Designing a minibinder against bacterial thioredoxin

Thioredoxin is a small protein that reduces disulfide bonds using a pair of cysteines.

Target sequence: MAEQITDALFDAVVTKSTIPVLVDFWAPWCGPCRALGPTIDELAAEYEGRVRVVKMNVDENMATPAKFMVRSIPTIILFKNGEIVEQLSGAVPKETIAGILEAKALA

Starting binder, 88 residues: GEEEEQQPWMIEDKMEMLKLIKMMVKLQKKGKKASKKEKKKLKKKLKKFYKEMKKRGLGEDFKEAMKYVIELYGLSPEIVKIIKEALR

Modelled complex:
Amino acid sequence: MAEQITDALFDAVVTKSTIPVLVDFWAPWCGPCRALGPTIDELAAEYEGRVRVVKMNVDENMATPAKFMVRSIPTIILFKNGEIVEQLSGAVPKETIAGILEAKALA
Amino acid sequence: GEEEEQQPWMIEDKMEMLKLIKMMVKLQKKGKKASKKEKKKLKKKLKKFYKEMKKRGLGEDFKEAMKYVIELYGLSPEIVKIIKEALR
């Protein structure tokens, strides 16, 4: 479903993307991160071709979270043209994320 | 609503979790070569962090995370015992 990306792949997958990218910063032991996972996978499928939806494991990738001042997990960041458009903290409902994608990624 | 709150993990807490995980994995790799001093240090750090998390209403969140860490890293019964004692 949603692909896993690394610090090394971030520029190619996210920064240089021609479509908006939603990034889920997570860790496998993190309860709210695991709760959000299925929502992220659903959005990846539903927005395929229009928004790229990816995940980054912050226990294995520390440079990108630091660069973007990620202060908590899970954190979801919407990138458009290589820039942050929206940032959400916590296991937010699918409807909230979808609303942001419609309003700020696809509008 | 009335279900458990799924509060985010602050990055400082996540970093402390990672430090604890690394200590547990290291001691597990040492097996019987791990000293009593090292095991006591792990227990003390676990107890301290658990106490801090409890003060912030995150005690159950920490316990749940530890259950997953145990499974994810295949932690030995010896390390699991230290965790259980620390979280008492």
């Amino acid at each position: 479903m949603a692909e896993q990306i690394t610090d090394a792949l971030f520029d190619a997958v996210v920064t240089k993307s021609t479509i908006p990218v939603l990034v889920d910063f997570w860790a496998p032991w993190c309860g709210p991160c695991r709760a959000l996972g299925p929502t992220i996978d659903e959005l990846a499928a539903e927005y395929e071709g229009r928004v790229r939806v990816v995940k980054m494991n912050v226990d294995e990738n520390m440079a990108t979270p630091a660069k973007f001042m990620v202060r908590s997990i899970p954190t979801i960041i919407l990138f458009k043209n290589g820039e942050i458009v929206e940032q959400l903290s916590g296991a937010v409902p699918k409807e909230t994320i979808a609303g942001i994608l419609e309003a700020k990624a696809l509008a | 609503g009335e279900e458990e709150e799924q509060q985010p993990w602050m990055i400082e807490d996540k970093m402390e979790m990672l430090k604890l995980i690394k200590m547990m994995v290291k001691l597990q790799k040492k097996g019987k070569k791990a000293s009593k001093k090292e095991k006591k240090k792990l227990k003390k750090k676990l107890k301290k962090f658990y106490k801090e998390m409890k003060k912030r209403g995150l005690g159950e969140d920490f316990k749940e995370a530890m259950k997953y860490v145990i499974e994810l890293y295949g932690l030995s019964p010896e390390i699991v015992k230290i965790i259980k004692e620390a979280l008492r």

The site centers on the target's active-site stretch, Pro28 to Arg34, and the neighboring loops carrying Val58, Asp59 and Val70 to Pro74. The starting binder meets it mainly through Trp9 in a loop and through helices 2 and 4. All structures and outcomes here come from computation and await experimental testing.

Each design mutates the binder and is compared with the best design so far. What happens with Gln7→Arg? Result: it comes out ahead in the prediction and is carried forward. Both side chains, in the binder's loop, only graze target Pro32, so contacts do not explain the gain.

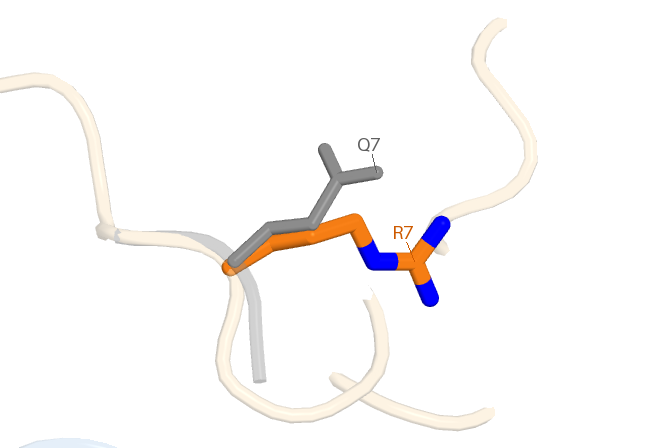
Gln7→Arg, with no target residue near enough to draw; close-ups show old side chains in gray, new ones in orange and target residues in blue. In every panel, a dashed line is a polar contact in that particular model; the text counts only contacts that most of the models share.

What about Glu2→Gln, Met10→Pro and Leu18→Asn together? Result: the design falls far behind, with no reliable placement on the target. Binder Glu2 had no lasting contact, Met10 brushed target Arg71 and Ser72, and Leu18 rested against target Asp59. Proline may distort the loop, but its effect is not isolated.

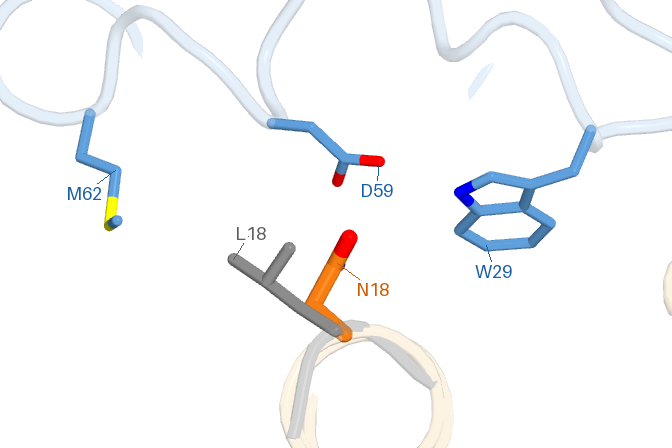
Leu18→Asn, overlaid on the earlier pose, with target Trp29, Asp59 and Met62.

How do Gln6→Asn, Val25→Glu and Ala65→Ser fare? Result: they come out far behind, and the binder's position becomes uncertain. Gln6 lay against target Pro32, Ala65 skimmed target Trp29, and Val25 had no stable contact. A charge at position 25 could unsettle the binder's own fold.

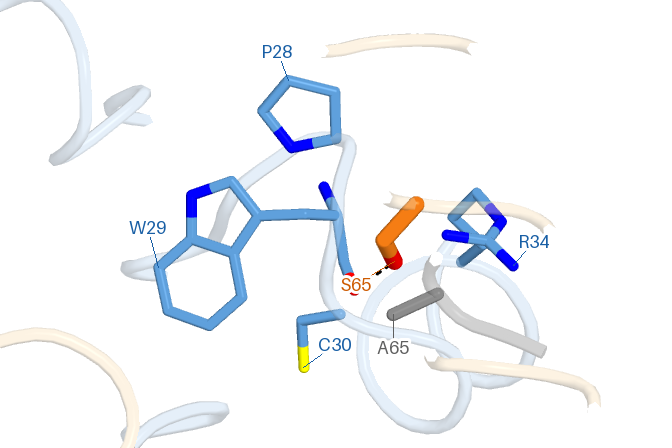
Ala65→Ser, with target Pro28, Trp29, Cys30 and Arg34.

Suppose Gln6→Asn and Ala65→Ser come with Ile21→Val instead? Result: again far behind, without a dependable pose. Valine shortens a side chain that touched target Trp29, though either repeated mutation could be responsible.

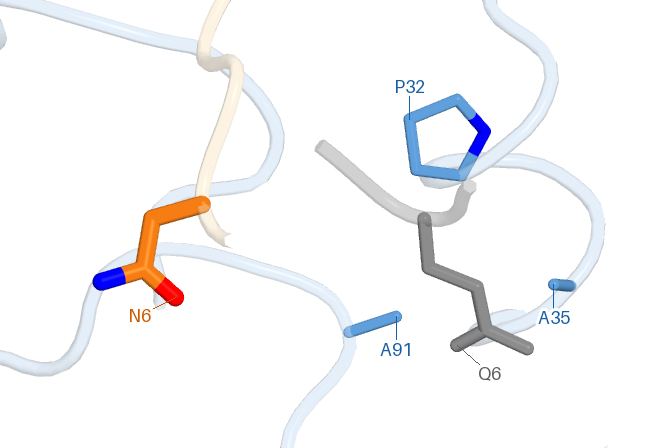
Gln6→Asn, overlaid on the earlier pose, with target Pro32, Ala35 and Ala91.

What do Arg7→Leu and Leu18→Phe do? Result: the prediction puts them far behind and finds no convincing pose. One removes a charge near target Pro32, and the other brings a bulky ring to where leucine met target Asp59. Their effects cannot be separated.

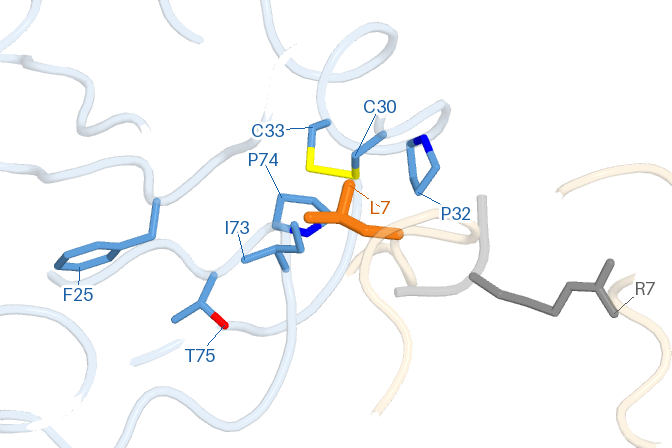
Arg7→Leu, overlaid on the earlier pose, with target residues including Cys30, Pro32 and Ile73.

Now, what of Lys14→Ala with Leu72→Phe? Result: this pair comes out behind. Alanine still touches target Trp29 but gives up lysine's salt bridge to Asp59, hydrogen bond to the Val58 backbone and packing against Val58 and Ile73. Phenylalanine loses leucine's hold on target Pro28 and Trp29. New contacts from binder Leu18 to target Met62 and binder Tyr68 to target Pro28 apparently do not compensate.

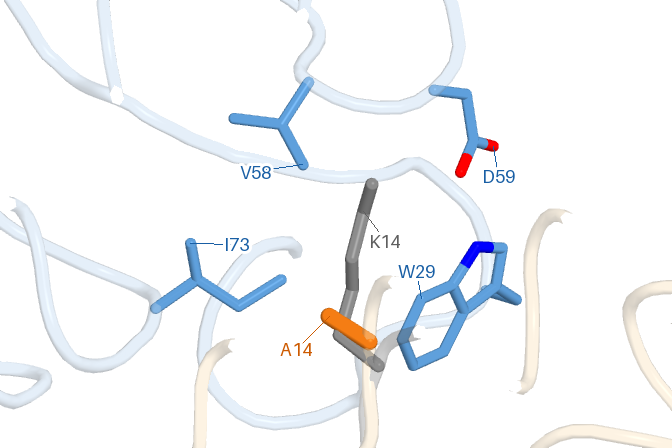
Lys14→Ala, with target Trp29, Val58, Asp59 and Ile73.

Where do Ile21→Thr, Val69→Thr and Leu72→Glu lead? Result: far behind, with no trustworthy placement. All three original side chains lay against target Trp29, and Leu72 also met Pro28. Making them polar together probably leaves the tryptophan ring poorly covered.

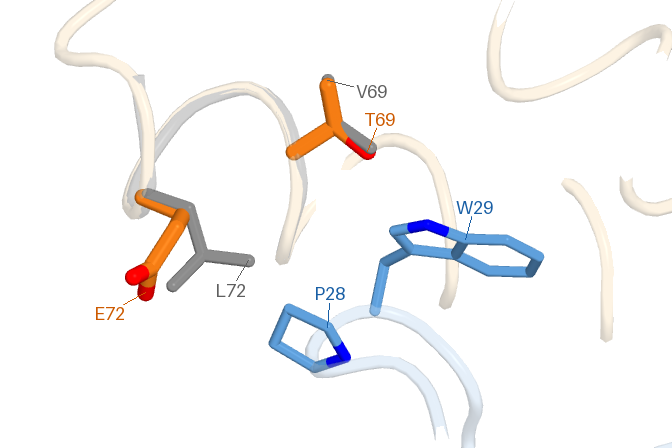
Leu72→Glu and Val69→Thr, overlaid on the earlier pose, with target Pro28 and Trp29.

How about Ile11→Met, Lys14→Ala and Leu18→Asn, all in helix 2? Result: this design comes out ahead and becomes the best design so far. Met11 keeps the backbone hydrogen bond to target Arg71 and packing on Val70 and Arg71, though not Ser72. Ala14 again retains only target Trp29, but Asn18 now hydrogen-bonds to the target's Asp59 backbone, perhaps replacing lysine's polar role. Binder Glu64 regains its starting salt bridge with target Arg34, while binder Ile21 leaves Trp29. Two of these mutations appeared in designs that fell behind, so their company seems to matter.

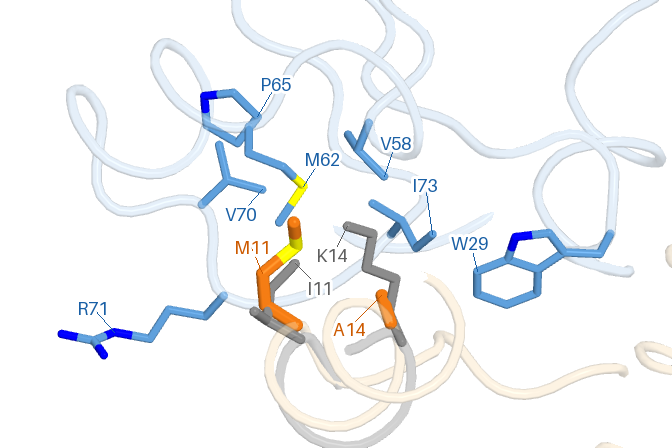
Ile11→Met and Lys14→Ala, with target residues including Trp29, Val58, Val70 and Arg71.

What follows from Asp61→Ala, Lys67→Glu and Leu72→Glu in helix 4? Result: the prediction places them ahead, and all are kept. None of the new residues holds a lasting contact, and position 72 lets go of target Pro28. Binder Tyr68 takes up that proline, Ile21 returns to target Trp29, and Asn18 settles against target Asp59, while Gln6 eases off target Pro32. The benefit may be an indirect shift in fit.

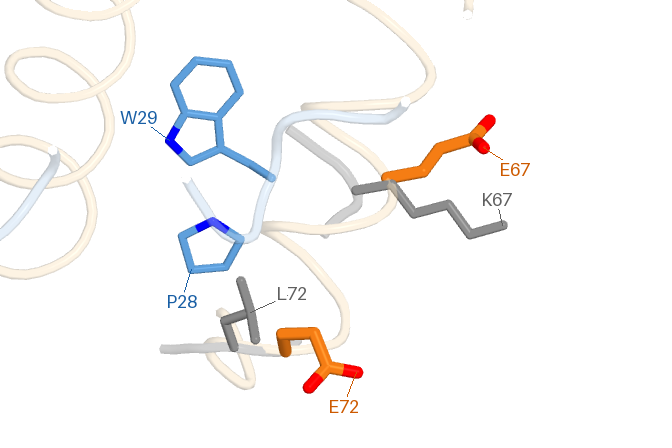
Leu72→Glu and Lys67→Glu, with target Pro28 and Trp29.

What does Ala65→Ser do alone? Result: it comes out about level and is not adopted. Serine stays against target Trp29 and adds a hydrogen bond to its backbone, but binder Asn18 loses its hydrogen bonds to target Asp59. The changes may cancel.

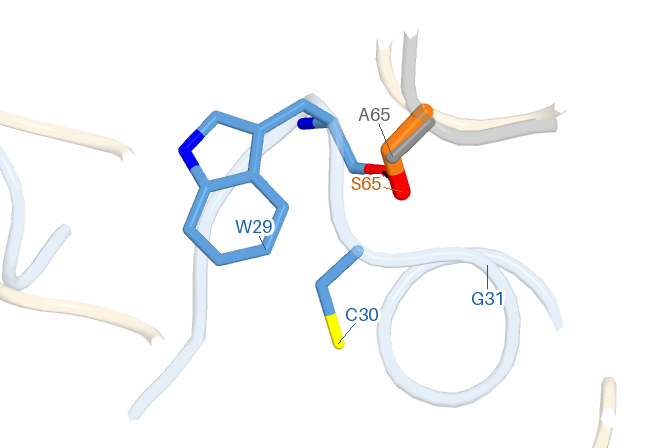
Ala65→Ser, with target Trp29, Cys30 and Gly31.

And Met10→Trp alone? Result: it lands far behind. Like methionine, tryptophan hardly reaches target Arg71 and Ser72. Yet binder Trp9 loses target Pro32, and Asn18 loses its bond to the target's Asp59 side chain, suggesting that the bulk displaces the loop.

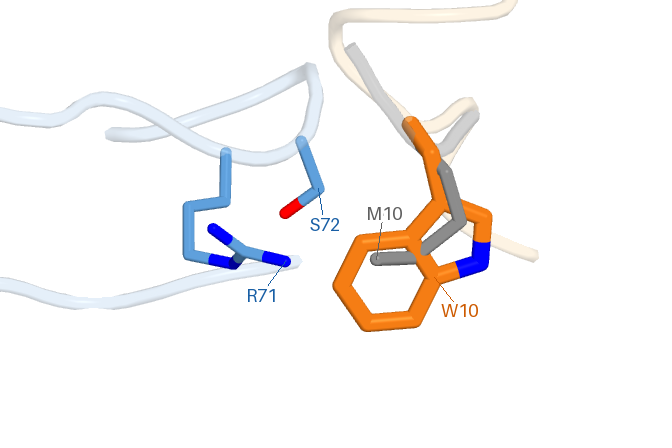
Met10→Trp, with target Arg71 and Ser72.

What happens with Met10→Tyr and Met11→Phe? Result: the pair finishes far behind. Tyr10 stays peripheral, while Phe11 keeps the backbone bond to target Arg71 but trades Val70 and Ser72 for Met62 and Pro65. The same Trp9 and Asn18 contacts disappear, along with binder Glu64's salt bridge. A ring at position 10 is again a plausible cause.

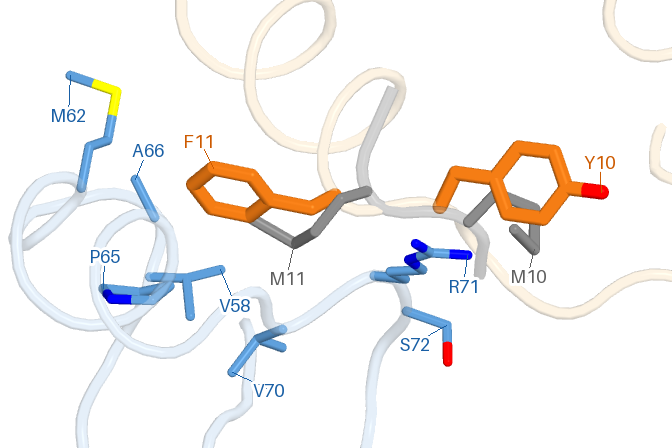
Met11→Phe and Met10→Tyr, with target residues including Val58, Met62, Pro65 and Arg71.

How does Gln6→His fare? Result: the prediction is essentially unchanged, and glutamine stays. Either residue only skims target Pro32 from helix 1. Binder Glu64's salt bridge to target Arg34 disappears too, so that pairing seems dispensable here.

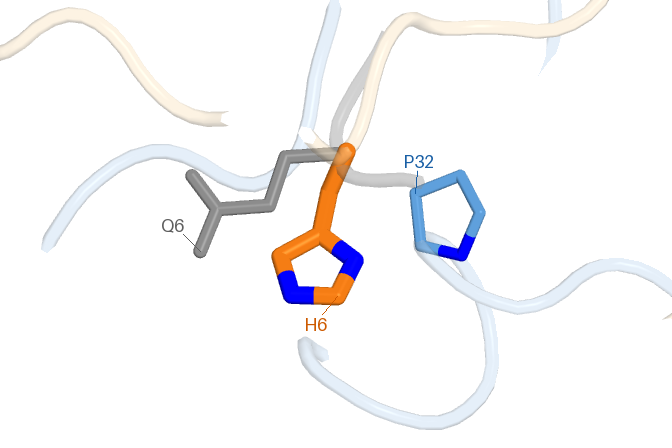
Gln6→His, with target Pro32.

What about Gln6→Met, Met11→Gln and Tyr68→Phe? Result: they trail far behind, with no clear pose. Position 6 was marginal, but Met11 nestled among target Val58, Val70, Arg71 and Ser72, a patch that may suit a polar amide poorly. Tyr68, which lay against target Pro28, Trp29 and Arg34, also loses its hydroxyl.

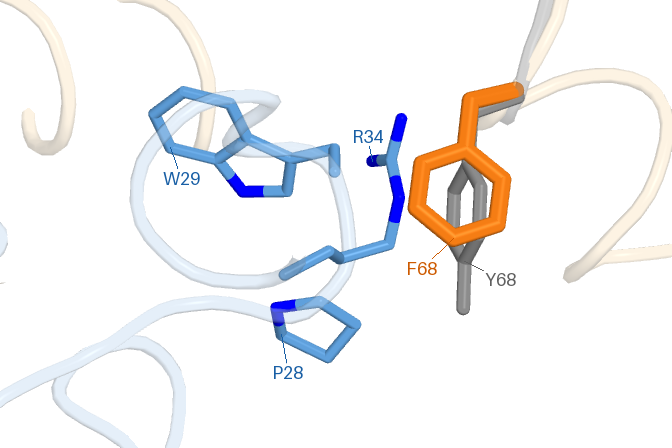
Tyr68→Phe, overlaid on the earlier pose, with target Pro28, Trp29 and Arg34.

What do Gly1→Ser and Glu5→Leu bring? Result: they come out ahead and are carried forward. Position 1 has no lasting target contact, and position 5 just brushes target Pro32 before and after. The contacts leave this gain unexplained.

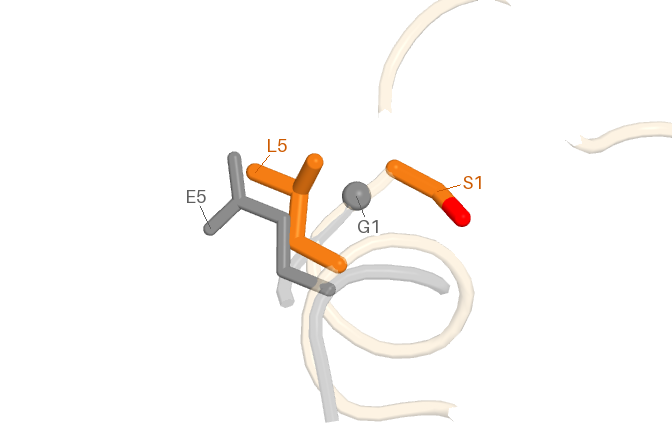
Glu5→Leu and Gly1→Ser, with no target residue near enough to draw.

Where do Leu5→Tyr, Met17→Leu and Glu64→Ser leave the binder? Result: far behind in the prediction. Tyr5 remains marginal and Leu17 still meets target Trp29, but serine cannot form glutamate's salt bridge with target Arg34. Binder Ala14 also loses target Ile73, and Asn18 its side-chain bond to target Asp59, hinting that helix 2 shifts.

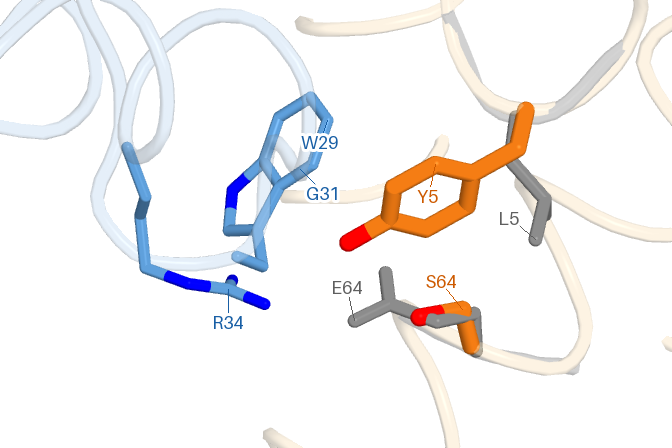
Glu64→Ser and Leu5→Tyr, with target Trp29, Gly31 and Arg34.

How do Leu5→Ile, Ala65→Pro and Tyr68→Leu compare? Result: they fall far behind. Ile5 stays at the edge. Pro65 sits closer against target Trp29 but may strain helix 4, and Leu68 keeps target Trp29 and Arg34 while losing Pro28. Binder Glu72 picks up that proline and Trp9 gains target Ile73, but Ala14 loses Ile73 and Glu64's salt bridge breaks.

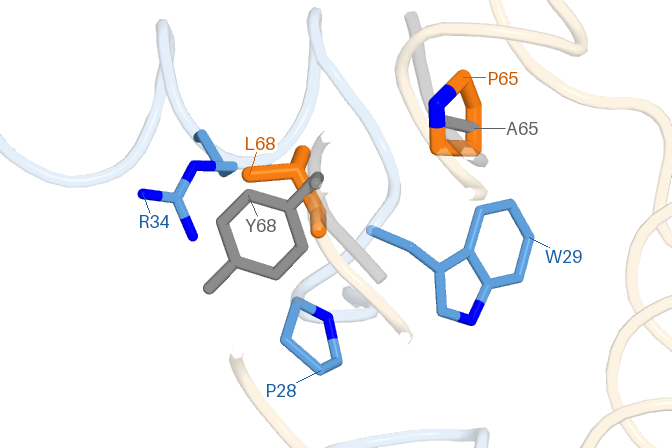
Tyr68→Leu and Ala65→Pro, with target Pro28, Trp29 and Arg34.

What of Asn18→Met, Glu64→Ala and Tyr68→Trp? Result: this design comes out behind. Met18 lies against target Asp59 and Met62 without asparagine's hydrogen bonds, and Ala64 drops the salt bridge to target Arg34. Trp68 keeps tyrosine's partners, so the lost polar contacts are the likelier cost.

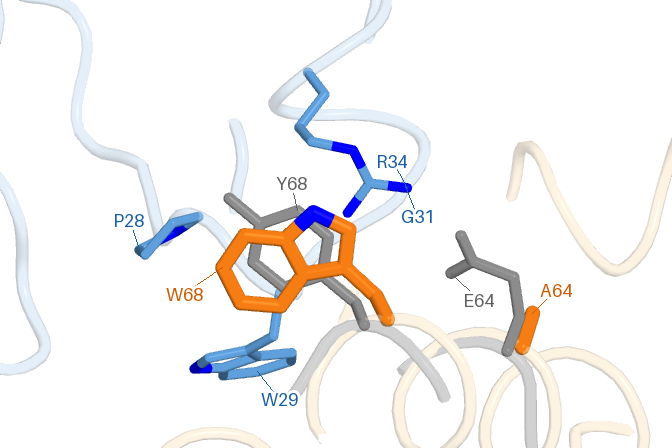
Tyr68→Trp and Glu64→Ala, with target Pro28, Trp29, Gly31 and Arg34.

And Trp9→Met, Met11→Ile and Ala65→Met? Result: the prediction leaves them far behind. Both backbone hydrogen bonds survive, but Met9 exchanges target Cys30 and Pro32 for Ile73, and Ile11 loses target Val58 and Ser72. Met65 presses on target Trp29, while binder Ala14 loses target Ile73 and Asn18 its side-chain bond to target Asp59. Thinner packing over the active site may contribute.

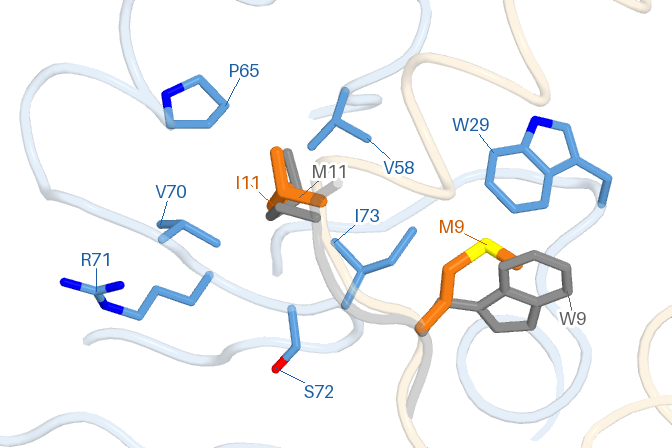
Met11→Ile and Trp9→Met, with target residues including Trp29, Val58, Arg71 and Ile73.

The best design overall carries Gly1→Ser, Glu5→Leu, Gln7→Arg, Ile11→Met, Lys14→Ala, Leu18→Asn, Asp61→Ala, Lys67→Glu and Leu72→Glu. It comes out far ahead of the start, with a confidently predicted interface.

Final sequence: SEEELQRPWMMEDAMEMNKLIKMMVKLQKKGKKASKKEKKKLKKKLKKFYKEMKKRGLGEAFKEAMEYVIEEYGLSPEIVKIIKEALR

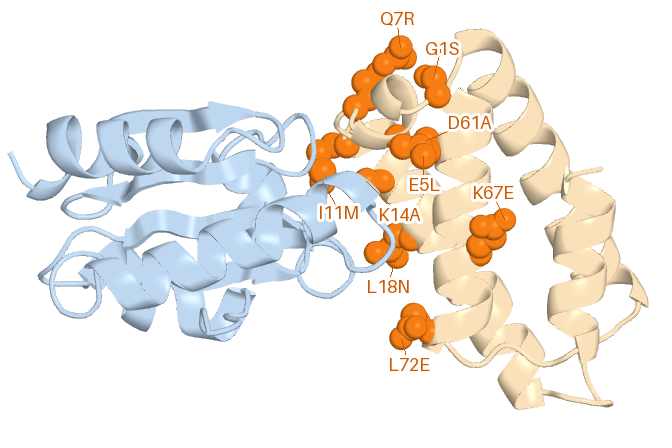
The final complex, with the target pale blue, the binder pale orange and side chains that differ from the start as orange spheres.

What, then, does this target want? The predictions favor surrounding its Trp29 with largely nonpolar side chains: binder Trp9, Ala14, Met17, Ile21, Tyr68 and Val69. Large rings suit position 9, covering target Cys30 and Pro32, and position 68, spanning target Pro28 to Arg34. Binder Trp9 and Met11 make backbone hydrogen bonds to target Ile73 and Arg71, with Met11's flexible, nonpolar side chain reaching target Val58 and Val70.

Around that core, the predictions favor a hydrogen-bonding partner for target Asp59, here Asn18 alongside a small Ala14. Glu64 complements target Arg34, though its salt bridge is not always needed. They disfavor tryptophan at position 10 most directly and, less certainly because the mutations came in groups, tyrosine there, proline at 10 or 65, and polar residues at 21 and 69 together.